# Side-chain replacements in a minibinder against a YkgJ family cysteine cluster protein

The site on this YkgJ family cysteine cluster protein from Dissulfurirhabdus thermomarina posed a mixed chemical problem. Nonpolar side chains lay among acidic and basic residues and accessible backbone, so a binder had to cover greasy surface while leaving polar groups with partners. The starting 65-residue minibinder met it with an extended N-terminal segment and two helices. Nothing was tested at the bench: all structures and effects on binding came from computation.

Target sequence: MTAPGHRPLLADYLALRGRVDALCRRIRERYGRFIACRRGCHDCCTELSVFPVEAAALADAFARMPPGPAREAVAAAGPGGCPLLVDGACALYEARPVICRTQGLPLLLDDAPSEAGAAPAVAFCPRNFRGVTDLAGDAVISLRRLNTALAAVNLRFAARCRPGRPFPDRIGIRSALRFRCAGGAGP

Starting binder sequence: MARRIRVRRVSDGLTREEYFALVRASFERFRRRVARLSDEEQQRVAEAGFRQQEEFAEGRIDAPD

Folding the sequences together gives this model.
């Protein structure tokens, strides 16, 4: 049984996820020769905190996991890494938070004003884009714009999920697996 | 084709764990700032939208200031 109370509220988030995936796919298709990252690479899988809407999506996905060793491993995971990492792969891969989807790609760190004239600060996995001193603009994801879109989706989710009662601004991934729109305000 | 941009590579020399921690910190800073905004300000931030990112990636607007 899924958690039907908040699943209908995820539509905008799922649409944003689809657009993020399309953006990332276009980058990987055009610049794949510079990208070493692939499914199964997990050295950067650490415990995260997420927006409430991302927590709700993770909880929905966890509730849908069939009984078995993977579900038990996630439920029993100790500290020291992402609880979703099972046998070298993410057990809830399709429900990954946004940060996990952009992993390794060039990310413009524009979440704060920069000094006039400074070259844009870009971060990407050290294995990717080696030896490259400039990038095509279409290879780069703006963190400010991405996070602005995610915040908008989360704001609408939170208002519907728990009217009049704010969520914490961060939810750890372990807690996210038990996320509920508590307090009787179901869809 | 999008114009090429000269970039400051802030992740060179980092381990992969350090790189991911850097990106995670940027996400956390933004979340904290948004959480402190009034409901009206959060809505205004929300209206900026993902469309600008898509236009940037398609080369229809210049790199962010």
């Amino acid at each position: 049984m899924t958690a039907p109370g908040h699943r209908p509220l995820l539509a905008d988030y799922l649409a944003l996820r689809g657009r993020v995936d399309a953006l990332c796919r276009r980058i990987r298709e055009r610049y794949g020769r510079f990208i070493a990252c692939r499914r199964g690479c997990h050295d950067c899988c650490t415990e995260l905190s997420v927006f409430p809407v991302e927590a709700a999506a993770l909880a929905d996905a966890f509730a849908r996991m069939p009984p078995g060793p993977a579900r038990e491993a996630v439920a029993a995971a100790g500290p020291g890494g992402c609880p979703l990492l099972v046998d070298g792969a993410c057990a809830l891969y399709e429900a990954r938070p946004v940060i996990c989807r952009t992993q390794g790609l060039p990310l413009l760190l524009d979440d704060a004003p920069s000094e006039a004239g400074a070259a844009p600060a870009v971060a990407f996995c050290p294995r990717n884009f080696r030896g490259v001193t400039d990038l095509a603009g279409d290879a780069v994801i703006s963190l400010r714009r991405l996070n602005t879109a995610l915040a908008a989706v989360n704001l609408r989710f939170a208002a519907r999920c728990r009217p009049g009662r704010p969520f914490p601004d961060r939810i750890g991934i372990r807690s996210a697996l038990r996320f509920r729109c508590a307090g009787g305000a179901g869809p | 084709m999008a114009r090429r941009i000269r970039v400051r590579r802030v992740s060179d020399g980092l381990t992969r764990e350090e790189y991911f921690a850097l990106v995670r910190a940027s996400f956390e800073r933004f979340r904290r700032r948004v959480a402190r905004l009034s409901d009206e300000e959060q809505q205004r931030v929300a209206e900026a939208g993902f469309r600008q990112q898509e236009e940037f990636a398609e080369g229809r607007i210049d790199a962010p200031d």

Each variant was made from, and compared with, the running best, initially the starting binder. All replacements were in the binder.

## 1. Binder Arg16 and Arg31

With p.Arg16Glu and p.Arg31Met, computed binding was essentially unchanged, and neither replacement was kept. In the first helix, Glu16 lost arginine's salt bridge to target Asp43 but still touched Cys44. Met31 exchanged target Phe51 for Leu155 and Asp169. The Asp43 salt bridge thus appeared dispensable.

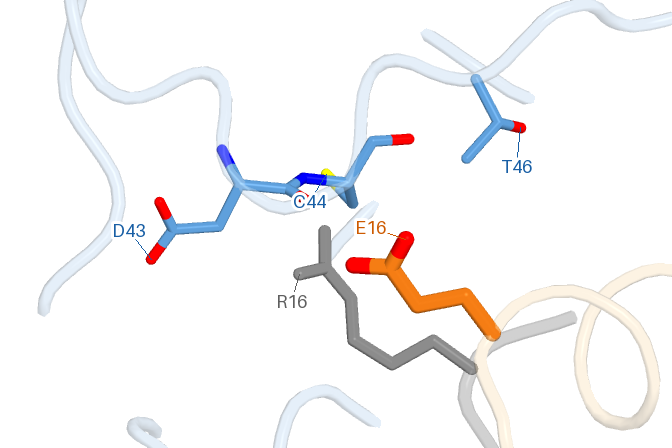
p.Arg16Glu near target Asp43, Cys44 and Thr46, with the old binder overlaid on the new pose (old side chain gray, new orange, target blue). Each close-up shows one of several predicted models, with close polar atoms joined by dashes; only those that persist from model to model count as bonds in the text.

## 2. Binder Ile5 and Gln42

The pair p.Ile5His and p.Gln42Gly was predicted to leave binding much as it was and was dropped. His5 preserved the strand's backbone hydrogen bond with target Leu135, which needs no particular side chain. Gly42, in the second helix, lost target Leu155, while neighboring Gln43 gained contact with target Ala152, perhaps compensating.

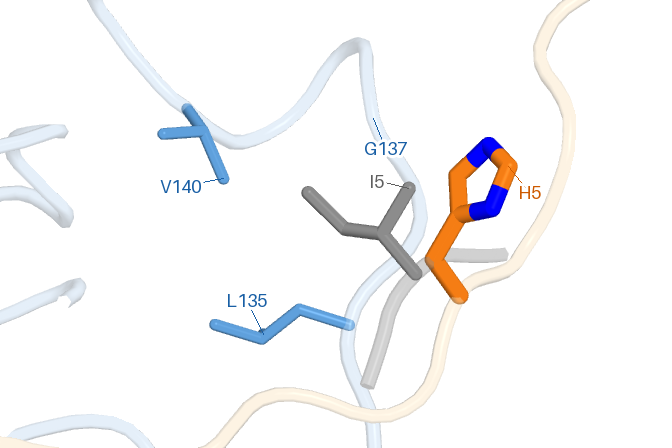
p.Ile5His beside target Leu135, Gly137 and Val140.

## 3. Binder Arg6 and Gln53

Combining p.Arg6Phe with p.Gln53Asn was predicted to weaken binding, so the running best stood. Strand position 6 had little target contact with either side chain. Gln53, in the second helix, had lain against target Leu23 and Ile141 and hydrogen-bonded to the backbone of Val140 and Ser142. Asn53 reached only Ser142. The shorter amide was the likelier cause, although it was not tested alone.

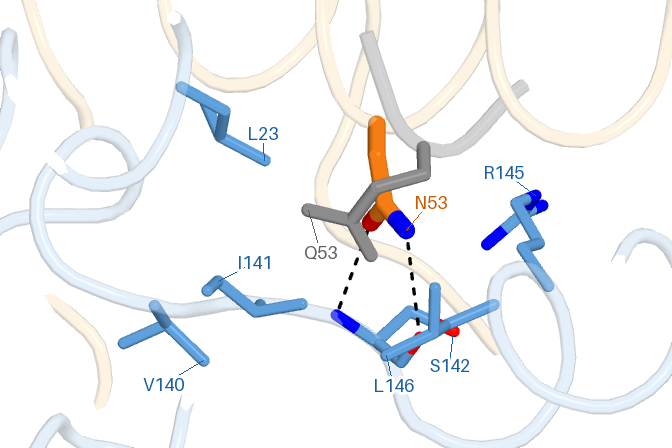
p.Gln53Asn among target Leu23, Val140, Ile141 and Ser142.

## 4. Binder Leu14 and Glu17

Together, p.Leu14Tyr and p.Glu17Gln were computed to be neutral and were not retained. Loop residue Leu14 had only grazed target Pro126, and Tyr14 found no stable partner. Position 17, in the first helix, made no lasting target contact before or after.

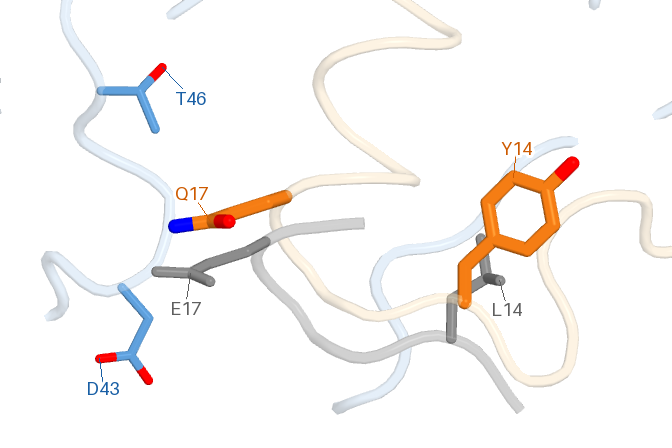
p.Glu17Gln and p.Leu14Tyr, with target Asp43 and Thr46.

## 5. Binder Arg4 and Leu14

Predicted binding held level with p.Arg4Val and p.Leu14Phe, and the starting binder remained the running best. Val4 still touched target Asp134 but lost arginine's salt bridge and hydrogen bond to it, along with the Leu135 contact. Binder Arg6 took over the salt bridge, possibly cushioning the loss. Phe14, like tyrosine, did not engage the target.

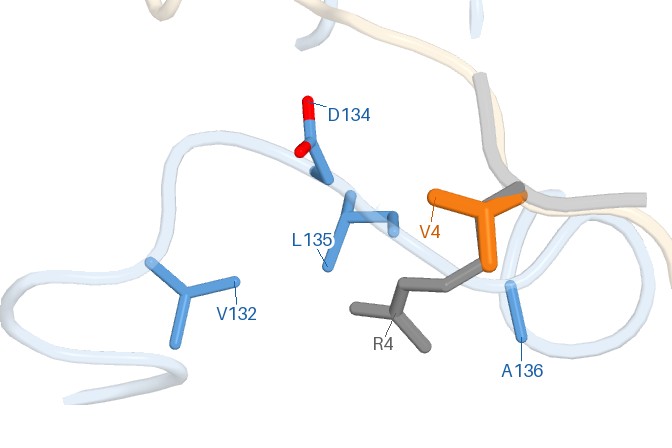
p.Arg4Val beside target Asp134 and Leu135.

## 6. Binder Arg4 and Arg32

The variant carrying p.Arg4Lys and p.Arg32Glu was predicted to bind about as tightly and was set aside. Lys4 touched target Asp134 without forming a salt bridge, again suggesting that this ion pair mattered little. The charge reversal at position 32 involved a first-helix residue with no persistent target contact.

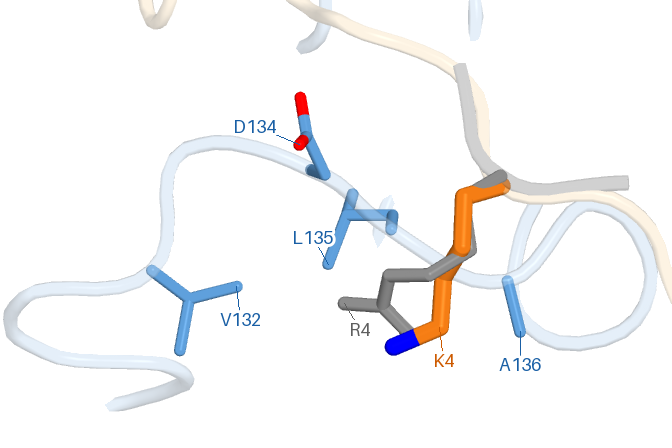
p.Arg4Lys beside target Asp134 and Leu135.

## 7. Binder Tyr19 and Ala46

With p.Tyr19Asn and p.Ala46Trp, the binder was predicted to bind more tightly and became the running best. Ala46, in the second helix, had scarcely reached target Thr148 and Ala152. Trp46 spread across target Asp12, Ala15, Leu16, Ala149 and Val153, a largely nonpolar helical surface suited to an indole ring. In the first helix, Asn19 gave up tyrosine's hydrogen bond to the target Gly104 backbone and most of its contact with Ala123 and Phe124. Burial of tryptophan plausibly outweighed those losses, but the replacements were not separated.

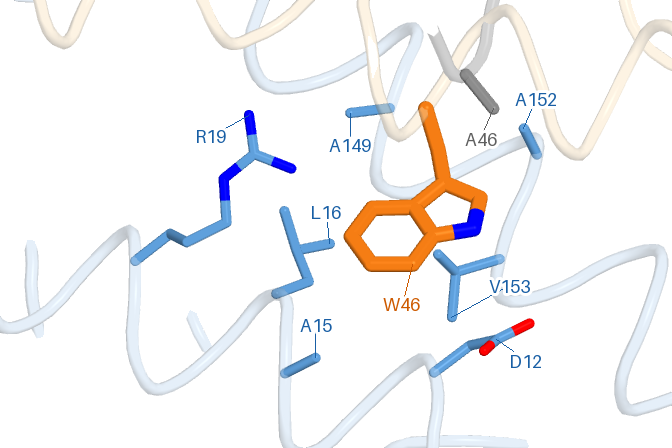
p.Ala46Trp among target Asp12, Ala15, Leu16, Ala149 and Val153, with the old binder overlaid on the new pose.

## 8. Binder Arg29 and Arg31

Computed binding went down sharply with p.Arg29Ala and p.Arg31Phe, and both were discarded. In the running best, these first-helix arginines formed salt bridges with target Asp111 and Asp169, respectively. Ala29 hardly reached Asp111, while Phe31 lay against Phe51, Leu155 and Asp169 without a charge to offer. Binder Phe27 also lost target Phe51 and Ala151. Methionine had been tolerated at position 31 in the starting binder, so losing Arg29 or accommodating the rigid ring may have mattered more than losing Arg31's charge.

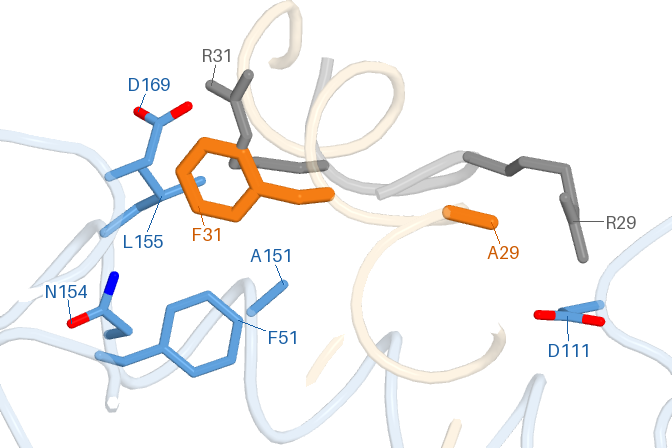
p.Arg31Phe and p.Arg29Ala, with target Phe51, Asp111, Leu155 and Asp169.

## 9. Binder Ser26 and Phe30

Introducing p.Ser26Asp and p.Phe30Gln was predicted to improve binding, and both were carried forward. Phe30 had rested against charged target Asp111 and Arg144. Gln30 hydrogen-bonded to Asp111 and contacted Arg144, Asn147 and Thr148, polar surroundings that probably suited an amide better. One helical turn away, Asp26 kept serine's hydrogen bond to target Asn147 and gained Leu143, but traded the bond to Asp111 for a nearby like charge. Their individual contributions remained unresolved.

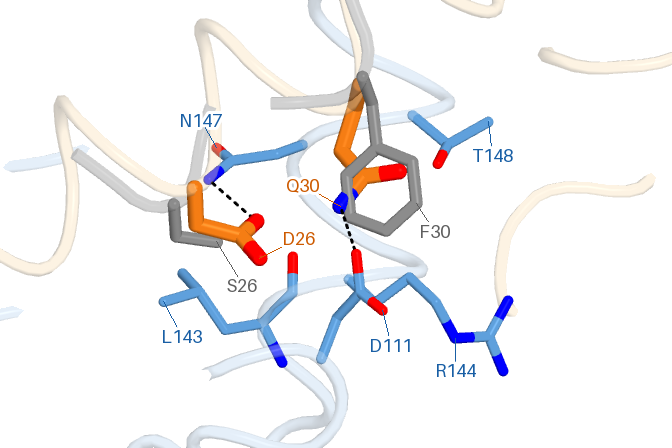
p.Phe30Gln and p.Ser26Asp among target Asp111, Leu143, Arg144, Asn147 and Thr148.

## 10. Binder Glu28 and Gly59

The replacements p.Glu28Asp and p.Gly59Leu were computed to be unfavorable and were not adopted. Asp28 preserved the first helix's salt bridge to target Arg170. Loop residue Gly59 had made no lasting contact, whereas Leu59 touched target Val140 and formed a backbone hydrogen bond with Leu135. The pose shifted, and binder residues 2 to 4 lost interactions with target Asp138, Gly137 and Asp134. Leu59 may have competed with the N-terminal segment for this surface.

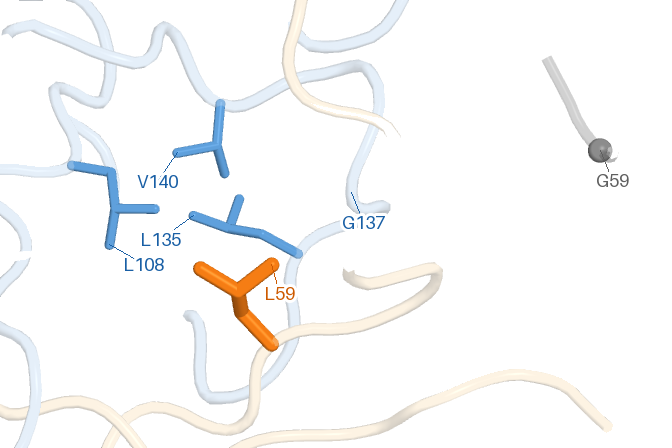
p.Gly59Leu near target Leu135, Gly137 and Val140, with the old binder overlaid on the new pose.

## 11. Binder Arg24 and Phe56

No clear change in computed binding followed p.Arg24Glu and p.Phe56Leu, and neither was kept. Glu24, in the first helix, turned a like-charge encounter with target Arg170 into a salt bridge. Leu56, in the second, largely lost phenylalanine's contact with target Gly137 and Asp138. These effects may have cancelled, or both may have been small.

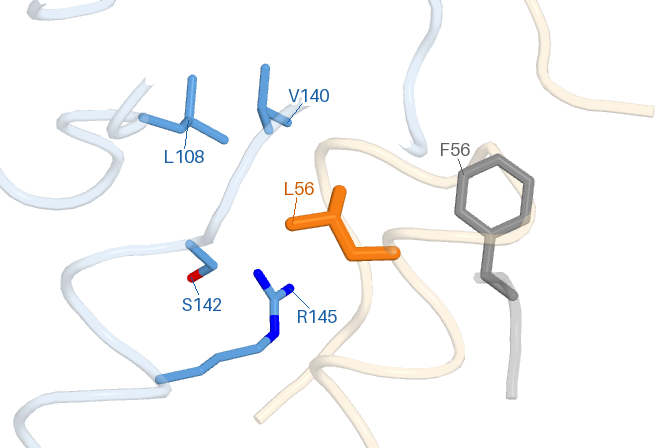
p.Phe56Leu near target Val140, Ser142 and Arg145, with the old binder overlaid on the new pose.

## 12. Binder Ile5 and Arg16

The combination of p.Ile5Leu and p.Arg16Ala left predicted binding about the same and was not retained. Leu5 lost target Pro120 but preserved the Gly137 contact and the backbone bond with Leu135. Ala16 lost target Asp43 and kept Cys44, further evidence that arginine was optional there.

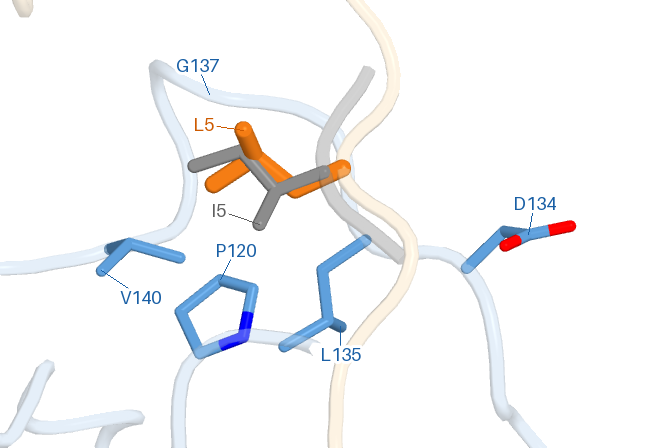
p.Ile5Leu beside target Pro120, Leu135 and Gly137.

## 13. Binder Ile5 and Asp26

Pairing p.Ile5Leu with p.Asp26Ile was predicted to impair binding severely, so the running best stayed. Leu5 behaved as in variant 12, which implicated position 26. Ile26 contacted target Leu109, Asp111 and Leu143 but could not hydrogen-bond to Asn147, and the bond from the binder Val23 backbone to Asn147 also disappeared. Added nonpolar contact apparently could not make up for these lost polar interactions.

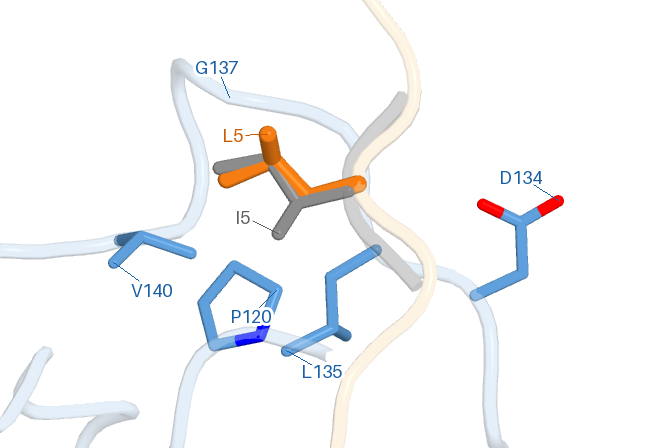
p.Ile5Leu beside target Pro120, Leu135 and Gly137.

## 14. Binder Arg3 and Glu58

With p.Arg3Met and p.Glu58Tyr, binding was predicted to stay level, and neither replacement advanced. Met3, near the N-terminus, retained the backbone hydrogen bond with target Gly137. Tyr58, at the end of the second helix, still lay against target Arg26 but lost the salt bridge, which seemed expendable.

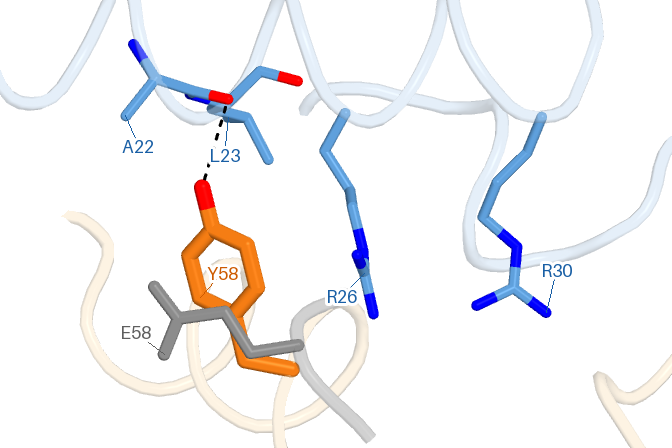
p.Glu58Tyr near target Leu23, Arg26 and Arg30.

## 15. Binder Val7 and Ala57

Computed binding went up with p.Val7Ile and p.Ala57Ser, giving a new running best. In the extended segment, Ile7 kept valine's contacts with target Val122, Thr133 and Leu135, including the backbone bond with Thr133, and also reached Phe124. Its extra carbon probably filled this nonpolar patch better. In the second helix, Ala57 had only brushed the target, whereas Ser57 hydrogen-bonded through its backbone to target Arg30. Either replacement could have contributed.

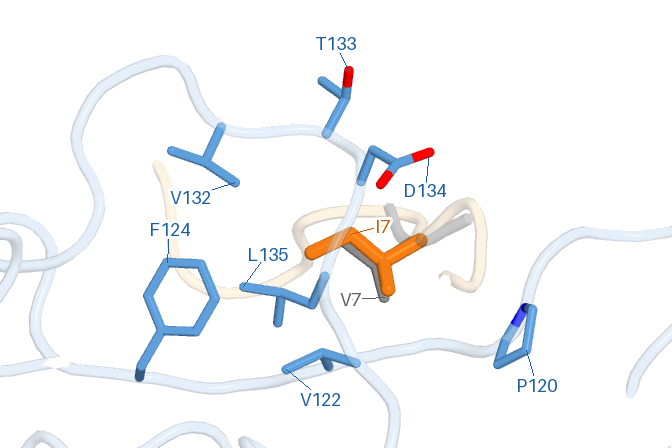
p.Val7Ile among target Val122, Phe124, Thr133 and Leu135.

## 16. Binder Arg24 and Glu58

The charge reversals p.Arg24Glu and p.Glu58Arg were computed to make little difference and were not kept. Glu24 removed the like charge near target Arg170, this time without forming a salt bridge. Arg58 replaced the salt bridge to target Arg26 with a like-charge contact. As in variants 11 and 14, neither position appeared to demand a particular charge.

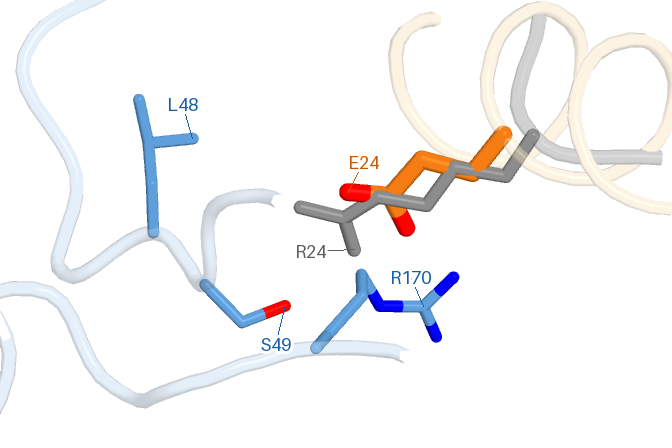
p.Arg24Glu near target Leu48, Ser49 and Arg170.

## The best design and what the target wanted

Variant 15 was the best overall and was predicted to bind far more tightly than the starting binder, with a confidently modelled interface. It carried p.Val7Ile, p.Tyr19Asn, p.Ser26Asp, p.Phe30Gln, p.Ala46Trp and p.Ala57Ser.

Final binder sequence: MARRIRIRRVSDGLTREENFALVRADFERQRRRVARLSDEEQQRVWEAGFRQQEEFSEGRIDAPD

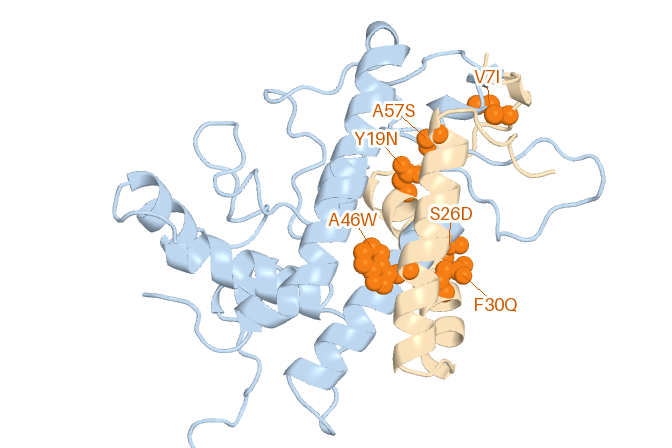
The final complex, with the target pale blue, the binder pale orange and the side chains that differ from the start as orange spheres.

The predictions favored nonpolar side chains over nonpolar patches: binder Trp46 against target Leu16, Ala149 and Val153, and Ile7 against Val122, Phe124 and Leu135. Binder Phe20, Phe27 and Phe50 also made hydrophobic contacts but were never varied. The N-terminal segment held on largely through backbone hydrogen bonds and tolerated other side chains at positions 3 to 5.

Around target Asp111 and Asn147, the predictions favored polar partners: a short hydrogen-bonding residue at binder position 26, arginine at 29 and glutamine at 30. They also favored the reach of Gln53 toward the target Ser142 backbone, and serine at 57 near target Arg30. Charges at binder positions 4, 16, 24 and 58 seemed negotiable.

The changes to avoid, on these predictions, were a hydrophobic residue at 26, removal of Arg29 together with an aromatic ring at 31, a shorter amide at 53 and bulk at 59. Because all replacements came in pairs, these position-by-position preferences remained inferences.